# Editing a nanobody against a halobacterial DUF4352 protein

Target, a DUF4352 domain-containing protein from Halobacteria: MGDPGTSGTSDGTSGTSDGTSGTSDGTSGTSDGTSGDNNVRTHQMGESFTVGDEGQSIEYNVQDAYSTSYISGPIERQEADGQYIILTLSMENVGDESVDITTNHFTMVDSQDRTFDASSEQTLWVESDPRIQVEGVSFEQLQPGITTEGAVVFQVPEGASEIQFKVEPTGPFSNADEHYVELELEQLEE

Starting nanobody, numbered sequentially along the chain: QVQLVESGGGLVRTGGSLRLSCAASGSVNIYSFYKWYRQAPGLQREWIATIYTPEWMRYASSVEGRFTGSRENEETVYLYLNNLEPEDTAVYYCEVVNLLQVARYWGQGTQVTVSS

Co-folded model of the target and the binder:
């Protein structure tokens, strides 16, 4: 199968030009040091950053972050137990090997250090929600130099606060760095 | 399981029109919706349309205004291709998404060739 994760265009989302920009990683002082770990990096929405190494590197850019109590389907809607958080992001393979993309590399962490895995079910359901313009992230193989956009859905408790998006490296050999994105949630209009 | 068969492709002149069909056999229901994609030689597959219900469809900007989807029933959708251009030459694929089963199924595609 090809690359179904885009809304019909891989037209170089704003975050993919020159890709590794904010990730000119070789820079001194790039440890981010937020937790005292040399391998922890914290990013902002709209900032491009690269995850991975060894020829399997994906450049991410989190474009939007929404909260909502439901995801709309064609017939009925899915109500959250708590709240849904819907992220839209671009992903560019800036390495030289094909990379398998799934939601298994995405989690959320709240202020109480609780983690929440991406919901594959709600990530599929979001494709039918007219408020969201991109397809849900599903398994796909991203070829070198290709950019795709996708949505990822999480279900978190109503009271969860200071939620961060965590991206882990793809591939079996990339395990060192942790990348977090601070989110500015916008309530999704009805 | 679901099997999809696309049909209606062919050779057409620039400015011409075609109607593509996608027929599903197997377990589809009111929670199923259909997507159309295309892939030109040497290019990555491109999403072009989603048909949620008989009244609700969404299109990629590259084809909006020229292509129109429709849904006859739970098992059959169409894609009307109008004002075709050579760059529309591709294999067109249909996908059905079943929200209850959390599953996707693809057809084998139908070739559209637009000549100058």
């Amino acid at each position: 199968m090809g690359d179904p994760g885009t809304s019909g265009t891989s037209d170089g989302t704003s975050g993919t030009s020159d890709g590794t920009s904010g990730t000119s990683d070789g820079t001194s002082g790039t440890s981010d040091g937020t937790s005292g770990d040399n391998n922890v990096r914290t990013h902002q929405m709209g900032e491009s950053f690269t995850v991975g190494d060894e020829g399997q590197s994906i450049e991410y850019n989190v474009q939007d972050a929404y909260s909502t109590s439901y995801i709309s389907g064609p017939i009925e809607r899915q109500e959250a137990d708590g709240q849904y958080i819907i992220l839209t992001l671009s992903m560019e393979n800036v390495g030289d090997e094909s990379v398998d993309i799934t939601t298994n590399h995405f989690t959320m962490v709240d202020s109480q250090d609780r983690t929440f895995d991406a919901s594959s079910e709600q990530t599929l359901w979001v494709e039918s929600d007219p408020r969201i313009q991109v397809e849900g992230v599903s398994f796909e193989q991203l070829q070198p130099g290709i950019t795709t956009e996708g949505a990822v859905v999480f279900q978190v408790p109503e009271g969860a606060s200071e939620i961060q998006f965590k991206v882990e490296p793809t591939g079996p050999f990339s395990n060192a760095d942790e990348h977090y994105v601070e989110l500015e949630l916008e309530q999704l209009e009805e | 399981q679901v099997q999809l068969v696309e049909s209606g492709g062919g050779l057409v002149r620039t400015g011409g029109s075609l109607r593509l069909s996608c027929a599903a056999s197997g377990s589809v229901n009111i929670y199923s919706f259909y997507k159309w994609y295309r892939q030109a030689p040497g290019l990555q597959r491109e999403w072009i349309a989603t048909i949620y219900t008989p009244e609700w469809m969404r299109y990629a900007s590259s084809v909006e205004g020229r292509f129109t989807g429709s849904r006859e029933n739970e098992e059959t959708v169409y894609l009307y291709l109008n004002n075709l251009e050579p760059e529309d030459t591709a294999v067109y694929y249909c996908e059905v998404v079943n929200l209850l089963q959390v599953a996707r199924y693809w057809g084998q595609g139908t070739q559209v060739t637009v000549s100058s």

All structures here are computed, and every change in binding is a prediction rather than a measurement.

## CDR loops at the target's helix

The binder bearing W56Y, N98D and V102L is predicted to outperform the starting design, and becomes the template. In CDR2, Tyr56 rests on target Pro130 as tryptophan did. In CDR3, position 98 still only grazes target Leu124, while Leu102 keeps valine's contacts with helix residues Glu121 and Leu124. The pose shifts: binder Phe33 reaches target Glu127, and binder Arg58 loses a hydrogen bond to the target's Asp129 backbone. Leucine may fill its site better, but no edit can be credited alone.

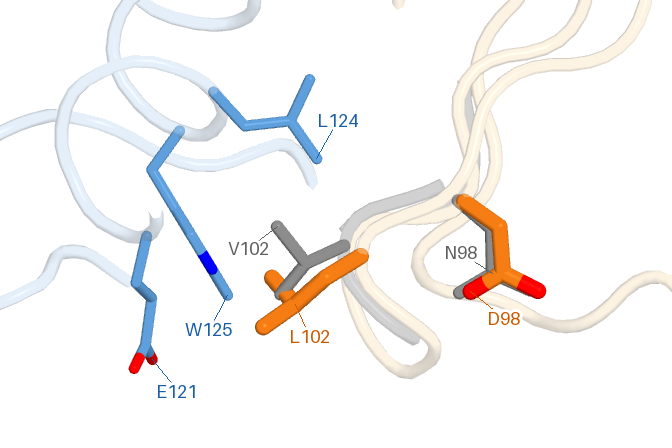
V102L and N98D near target Glu121, Leu124 and Trp125, with the old binder laid onto the new pose (old side chains gray, new orange, target blue). Only one of the repeated predictions is pictured each time, with dashes for its possible hydrogen bonds; some don't hold up in repeat predictions, and the text doesn't count them.

Variant F33R has far lower predicted affinity than the template. Phe33, in CDR1, lies against target Glu127 and Ser128; with arginine, no reliable pose emerges. Despite the nearby acid, a flexible cation seems a poor substitute for a flat, nonpolar ring.

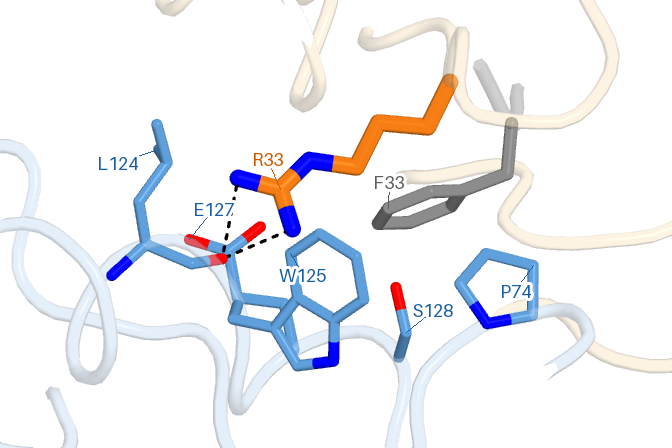
F33R with target Pro74, Leu124, Trp125, Glu127 and Ser128.

With Y56T, L99F and A103M, the binder's modelled hold on the target loosens sharply, and its placement becomes uncertain. The template's Tyr56 covers target Pro130, its CDR3 Leu99 contacts target Pro74, Leu124 and Trp125, and its Ala103 hardly reaches the target. Losing one ring or crowding in another could be responsible.

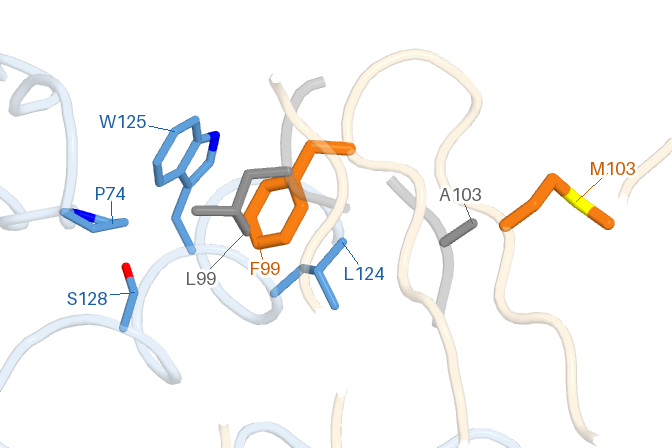
L99F and A103M with target Pro74, Leu124, Trp125 and Ser128.

Binding-wise, the F33Y, Y56A, L99M variant is predicted to be severely impaired. It too lacks a dependable pose. Two edits are chemically mild, but all three disturb packing against the target's helix or neighboring loops, so the cause stays open.

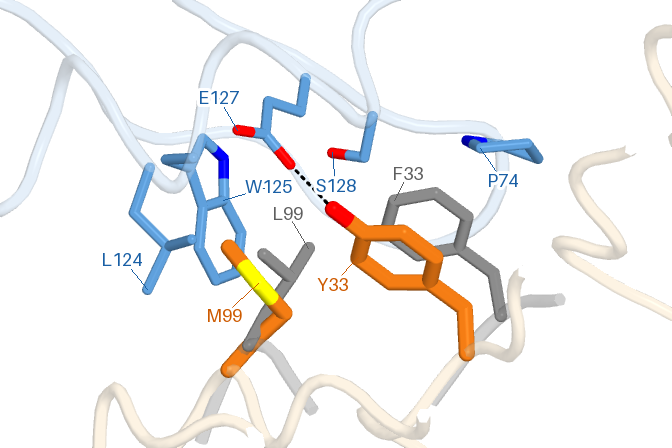
L99M and F33Y with target Pro74, Leu124, Trp125, Glu127 and Ser128.

## The target's Pro74 loop and adjoining helix

A quick pass on Y31M suggests it helps predicted binding, and it joins the template. Tyr31, in CDR1, contacts target Ile75, Glu76 and Trp125 and hydrogen-bonds to Glu76. Methionine gives up that bond but keeps the packing and adds Pro74. As the pose adjusts, binder Phe33 also meets Pro74, while binder Leu99 loses a backbone hydrogen bond to Trp125. A flexible, nonpolar chain may fit between loop and helix better than a rigid ring.

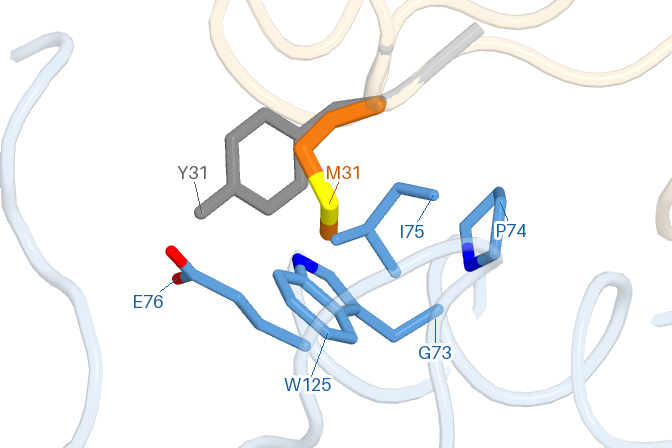
Y31M with target Gly73 to Glu76 and Trp125, the old binder laid onto the new pose.

For R104M, computed binding is much weaker than the template's. Arg104, in CDR3, forms a salt bridge with target Glu127, whereas neutral methionine merely brushes target Leu124. Binder Phe33 and Tyr52 also lose their contacts with target Pro74 and Pro130, respectively. The charge pair probably anchors this side of the interface.

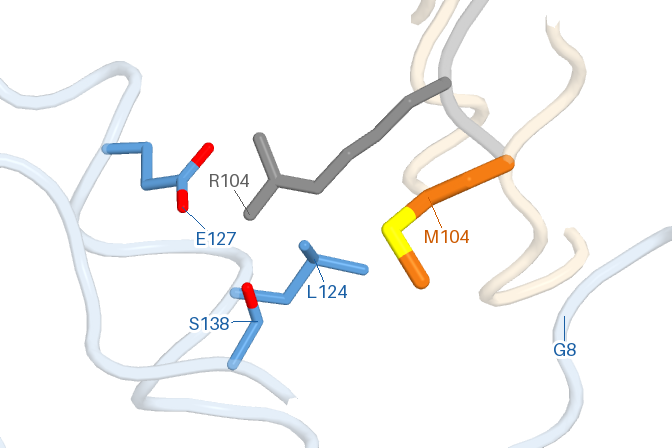
R104M with target Leu124, Glu127 and Ser138.

The binder bearing T53F is predicted to underperform the template. Thr53, in CDR2, sits against target Pro74, which the larger phenylalanine scarcely reaches. Binder Tyr52 trades its contact with target Pro130 for a hydrogen bond to the Glu127 backbone, and binder Arg58 leaves target Gln133. The ring apparently cannot settle where threonine fits.

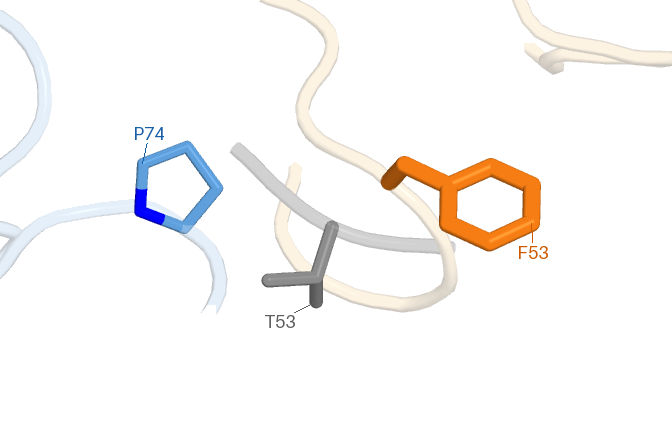
T53F beside target Pro74.

Variant L99V shows far lower computed affinity than the template. Leu99 spans target Leu124 and Trp125, but the shorter valine reaches only Trp125. The binder shifts, gaining CDR2 hydrogen bonds to the target's backbone while CDR1 loses contacts with target Pro74 and Ser128. Hydrophobicity alone seems insufficient here without leucine's reach.

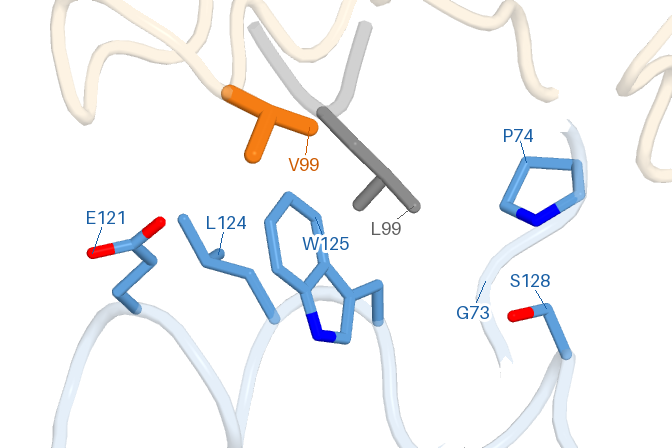
L99V with target Pro74, Glu121, Leu124, Trp125 and Ser128.

With R58S, L99S and L102F, the predicted hold loosens drastically, leaving no trustworthy pose. In the template, CDR2's Arg58 hydrogen-bonds to the backbone of target Ile132 and leans on Gln133, while both leucines cover the target's helix. Serine is probably too short and polar at 99, though the other edits may contribute.

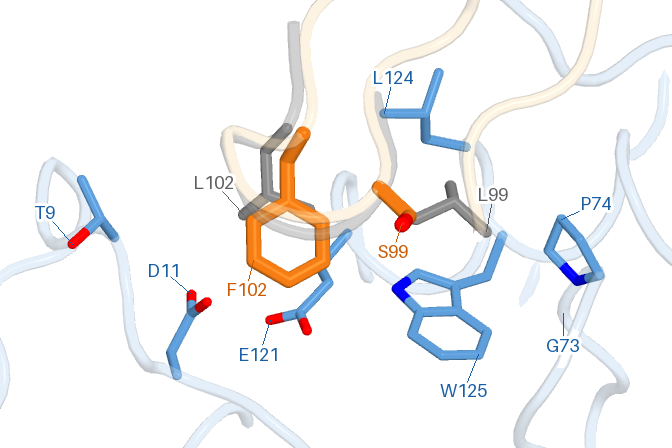
L102F and L99S near target Pro74, Glu121, Leu124 and Trp125, with the variant laid onto the earlier pose.

Binding-wise, the I30V variant is essentially unchanged in the prediction, and the template keeps isoleucine. Either residue at this CDR1 position contacts target Ile75, so the extra carbon appears to matter little.

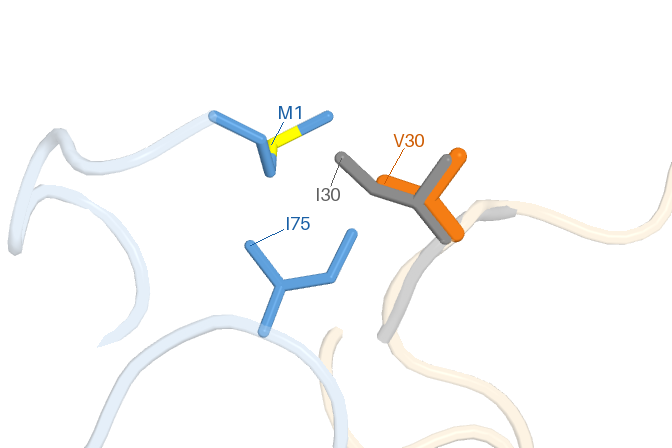
I30V beside target Ile75.

On a quick pass, M31Y, Y52F and M57P together seem to hurt predicted binding. In a shifted pose, the restored Tyr31 keeps target Ile75 and Trp125 but misses Pro74 and Glu76. In CDR2, Phe52 contacts target Glu127 and Ser128 instead of Ser128 and Pro130, and position 57 has no steady contact either way. The result agrees with the earlier preference for Met31, although proline could also strain CDR2.

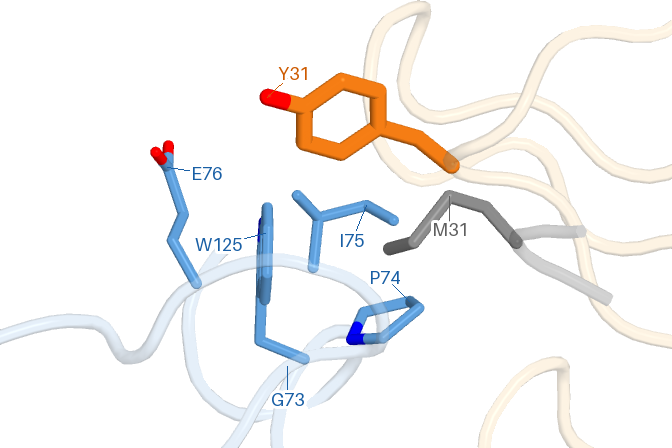
M31Y with target Gly73 to Glu76 and Trp125.

## Around target Glu127 and Leu124

For F33Y alone, modelled binding is weaker than the template's. Tyrosine keeps phenylalanine's packing on target Pro74 and Ser128 and replaces its packing on Glu127 with a hydrogen bond. The pose moves, binder Tyr52 leaves target Pro130, and framework Gln44 gains contacts with target Gln141 and Gln143. The contacts don't clearly explain the decline, but alongside F33R it suggests this site dislikes added polarity.

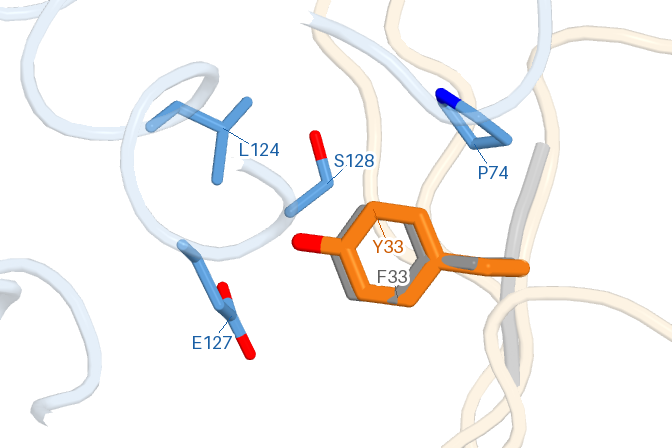
F33Y with target Pro74, Leu124, Glu127 and Ser128, the old binder laid onto the new pose.

The binder bearing R104H is predicted to fall far short of the template. Histidine settles against target Leu124, and the salt bridge to Glu127 disappears. Being shorter and mostly neutral, it presumably fails as methionine does, by leaving that acid without this partner.

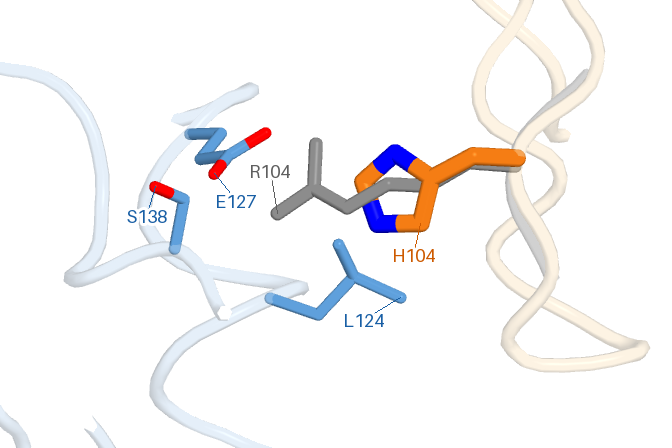
R104H with target Leu124, Glu127 and Ser138.

Variant L102N has much lower expected affinity than the template. Asparagine keeps leucine's contact with target Leu124 but loses Glu121. The two side chains are similar in size, so the polar amide is probably what suits this patch poorly.

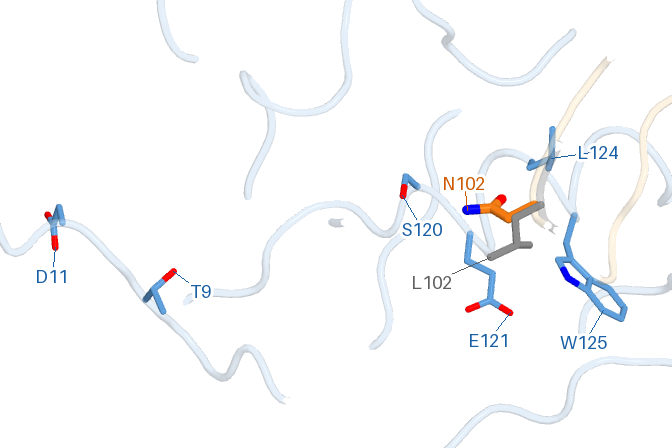
L102N with target Glu121, Leu124 and Trp125.

With L102P, the computed hold also loosens greatly. Proline likewise retains only target Leu124, the pose shifts, and binder Tyr52 parts from target Pro130. Proline is nonpolar, but its short reach and constrained backbone may distort CDR3.

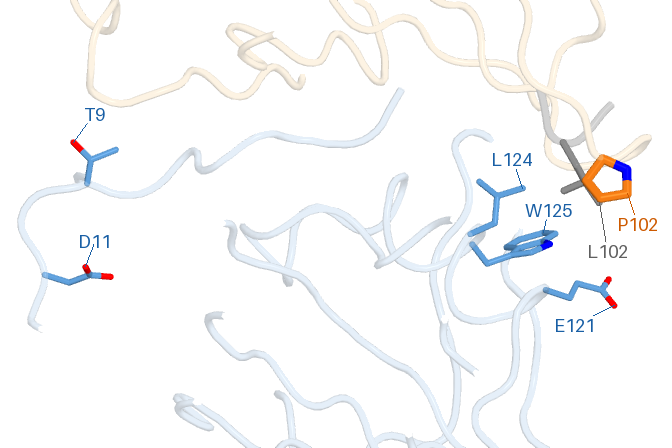
L102P with target Glu121, Leu124 and Trp125.

## The target's Glu127 to Glu135 stretch

Binding-wise, the K35F variant is predicted to be badly impaired. Lys35, at the end of CDR1, forms salt bridges with target Glu127 and Glu135; with phenylalanine, the binder cannot be placed reliably. An uncharged ring likely leaves these acids crowded and uncompensated.

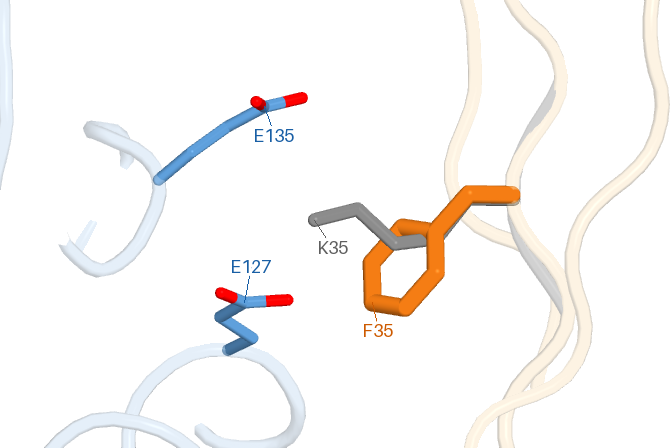
K35F with target Glu127 and Glu135, the variant laid onto the earlier pose.

A quick pass on Y52T points to a large gain in predicted binding, and it enters the template. Tyr52 contacts target Ser128 and Pro130, while threonine keeps only Ser128. Elsewhere, framework Gln44 gains packing on target Leu142 and Gln143 and a hydrogen bond to the Gln143 backbone. Removing the bulky ring may let the nanobody seat better, though the local contacts alone don't explain the gain.

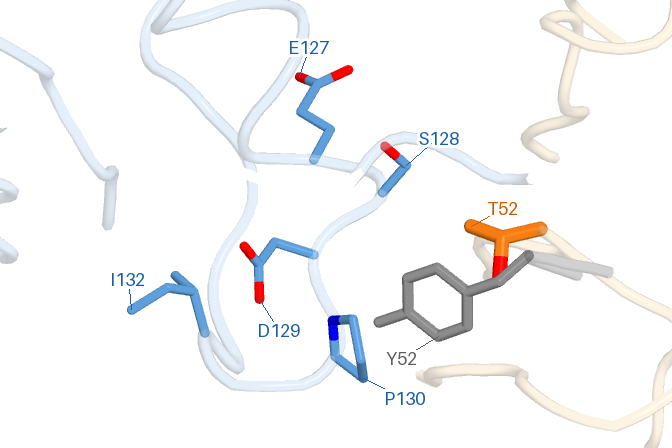
Y52T with target Glu127, Ser128, Asp129, Pro130 and Ile132.

## What this target wants from a binder

The best design overall carries Y31M, Y52T, W56Y, N98D and V102L. It has a confidently modelled interface and is predicted to bind far better than the starting nanobody.

Final sequence: QVQLVESGGGLVRTGGSLRLSCAASGSVNIMSFYKWYRQAPGLQREWIATITTPEYMRYASSVEGRFTGSRENEETVYLYLNNLEPEDTAVYYCEVVDLLQLARYWGQGTQVTVSS

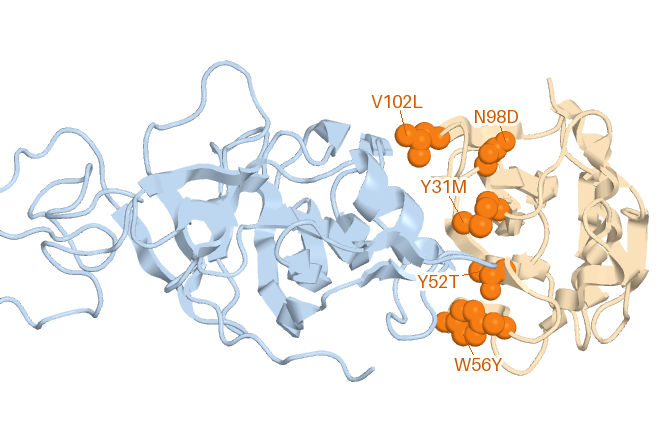
The final complex, with the target pale blue, the binder pale orange and the side chains that differ from the start as orange spheres.

The predictions favor positive charge facing the target's acids: binder Lys35 with Glu127 and Glu135, and binder Arg104 with Glu127. In the final model, binder Arg58 also pairs with Glu135.

Over the target's helix at Glu121, Leu124 and Trp125, they favor leucines at binder positions 99 and 102. Toward the target's Pro74 loop, they favor flexible Met31, nonpolar Phe33 and compact Thr53, while position 30 accepts isoleucine or valine. Threonine is preferred to tyrosine at 52, beside target Ser128. Binder Tyr56 on target Pro130 and binder Gln44 along target Glu140 to Gln143 complete the picture, though neither is tested alone.

The predictions argue against neutralizing binder position 35 or 104, shortening 99, putting asparagine or proline at 102, adding polarity at 33, or placing a bulky ring at 53. In these models, new hydrogen bonds do not reliably make up for disturbed packing.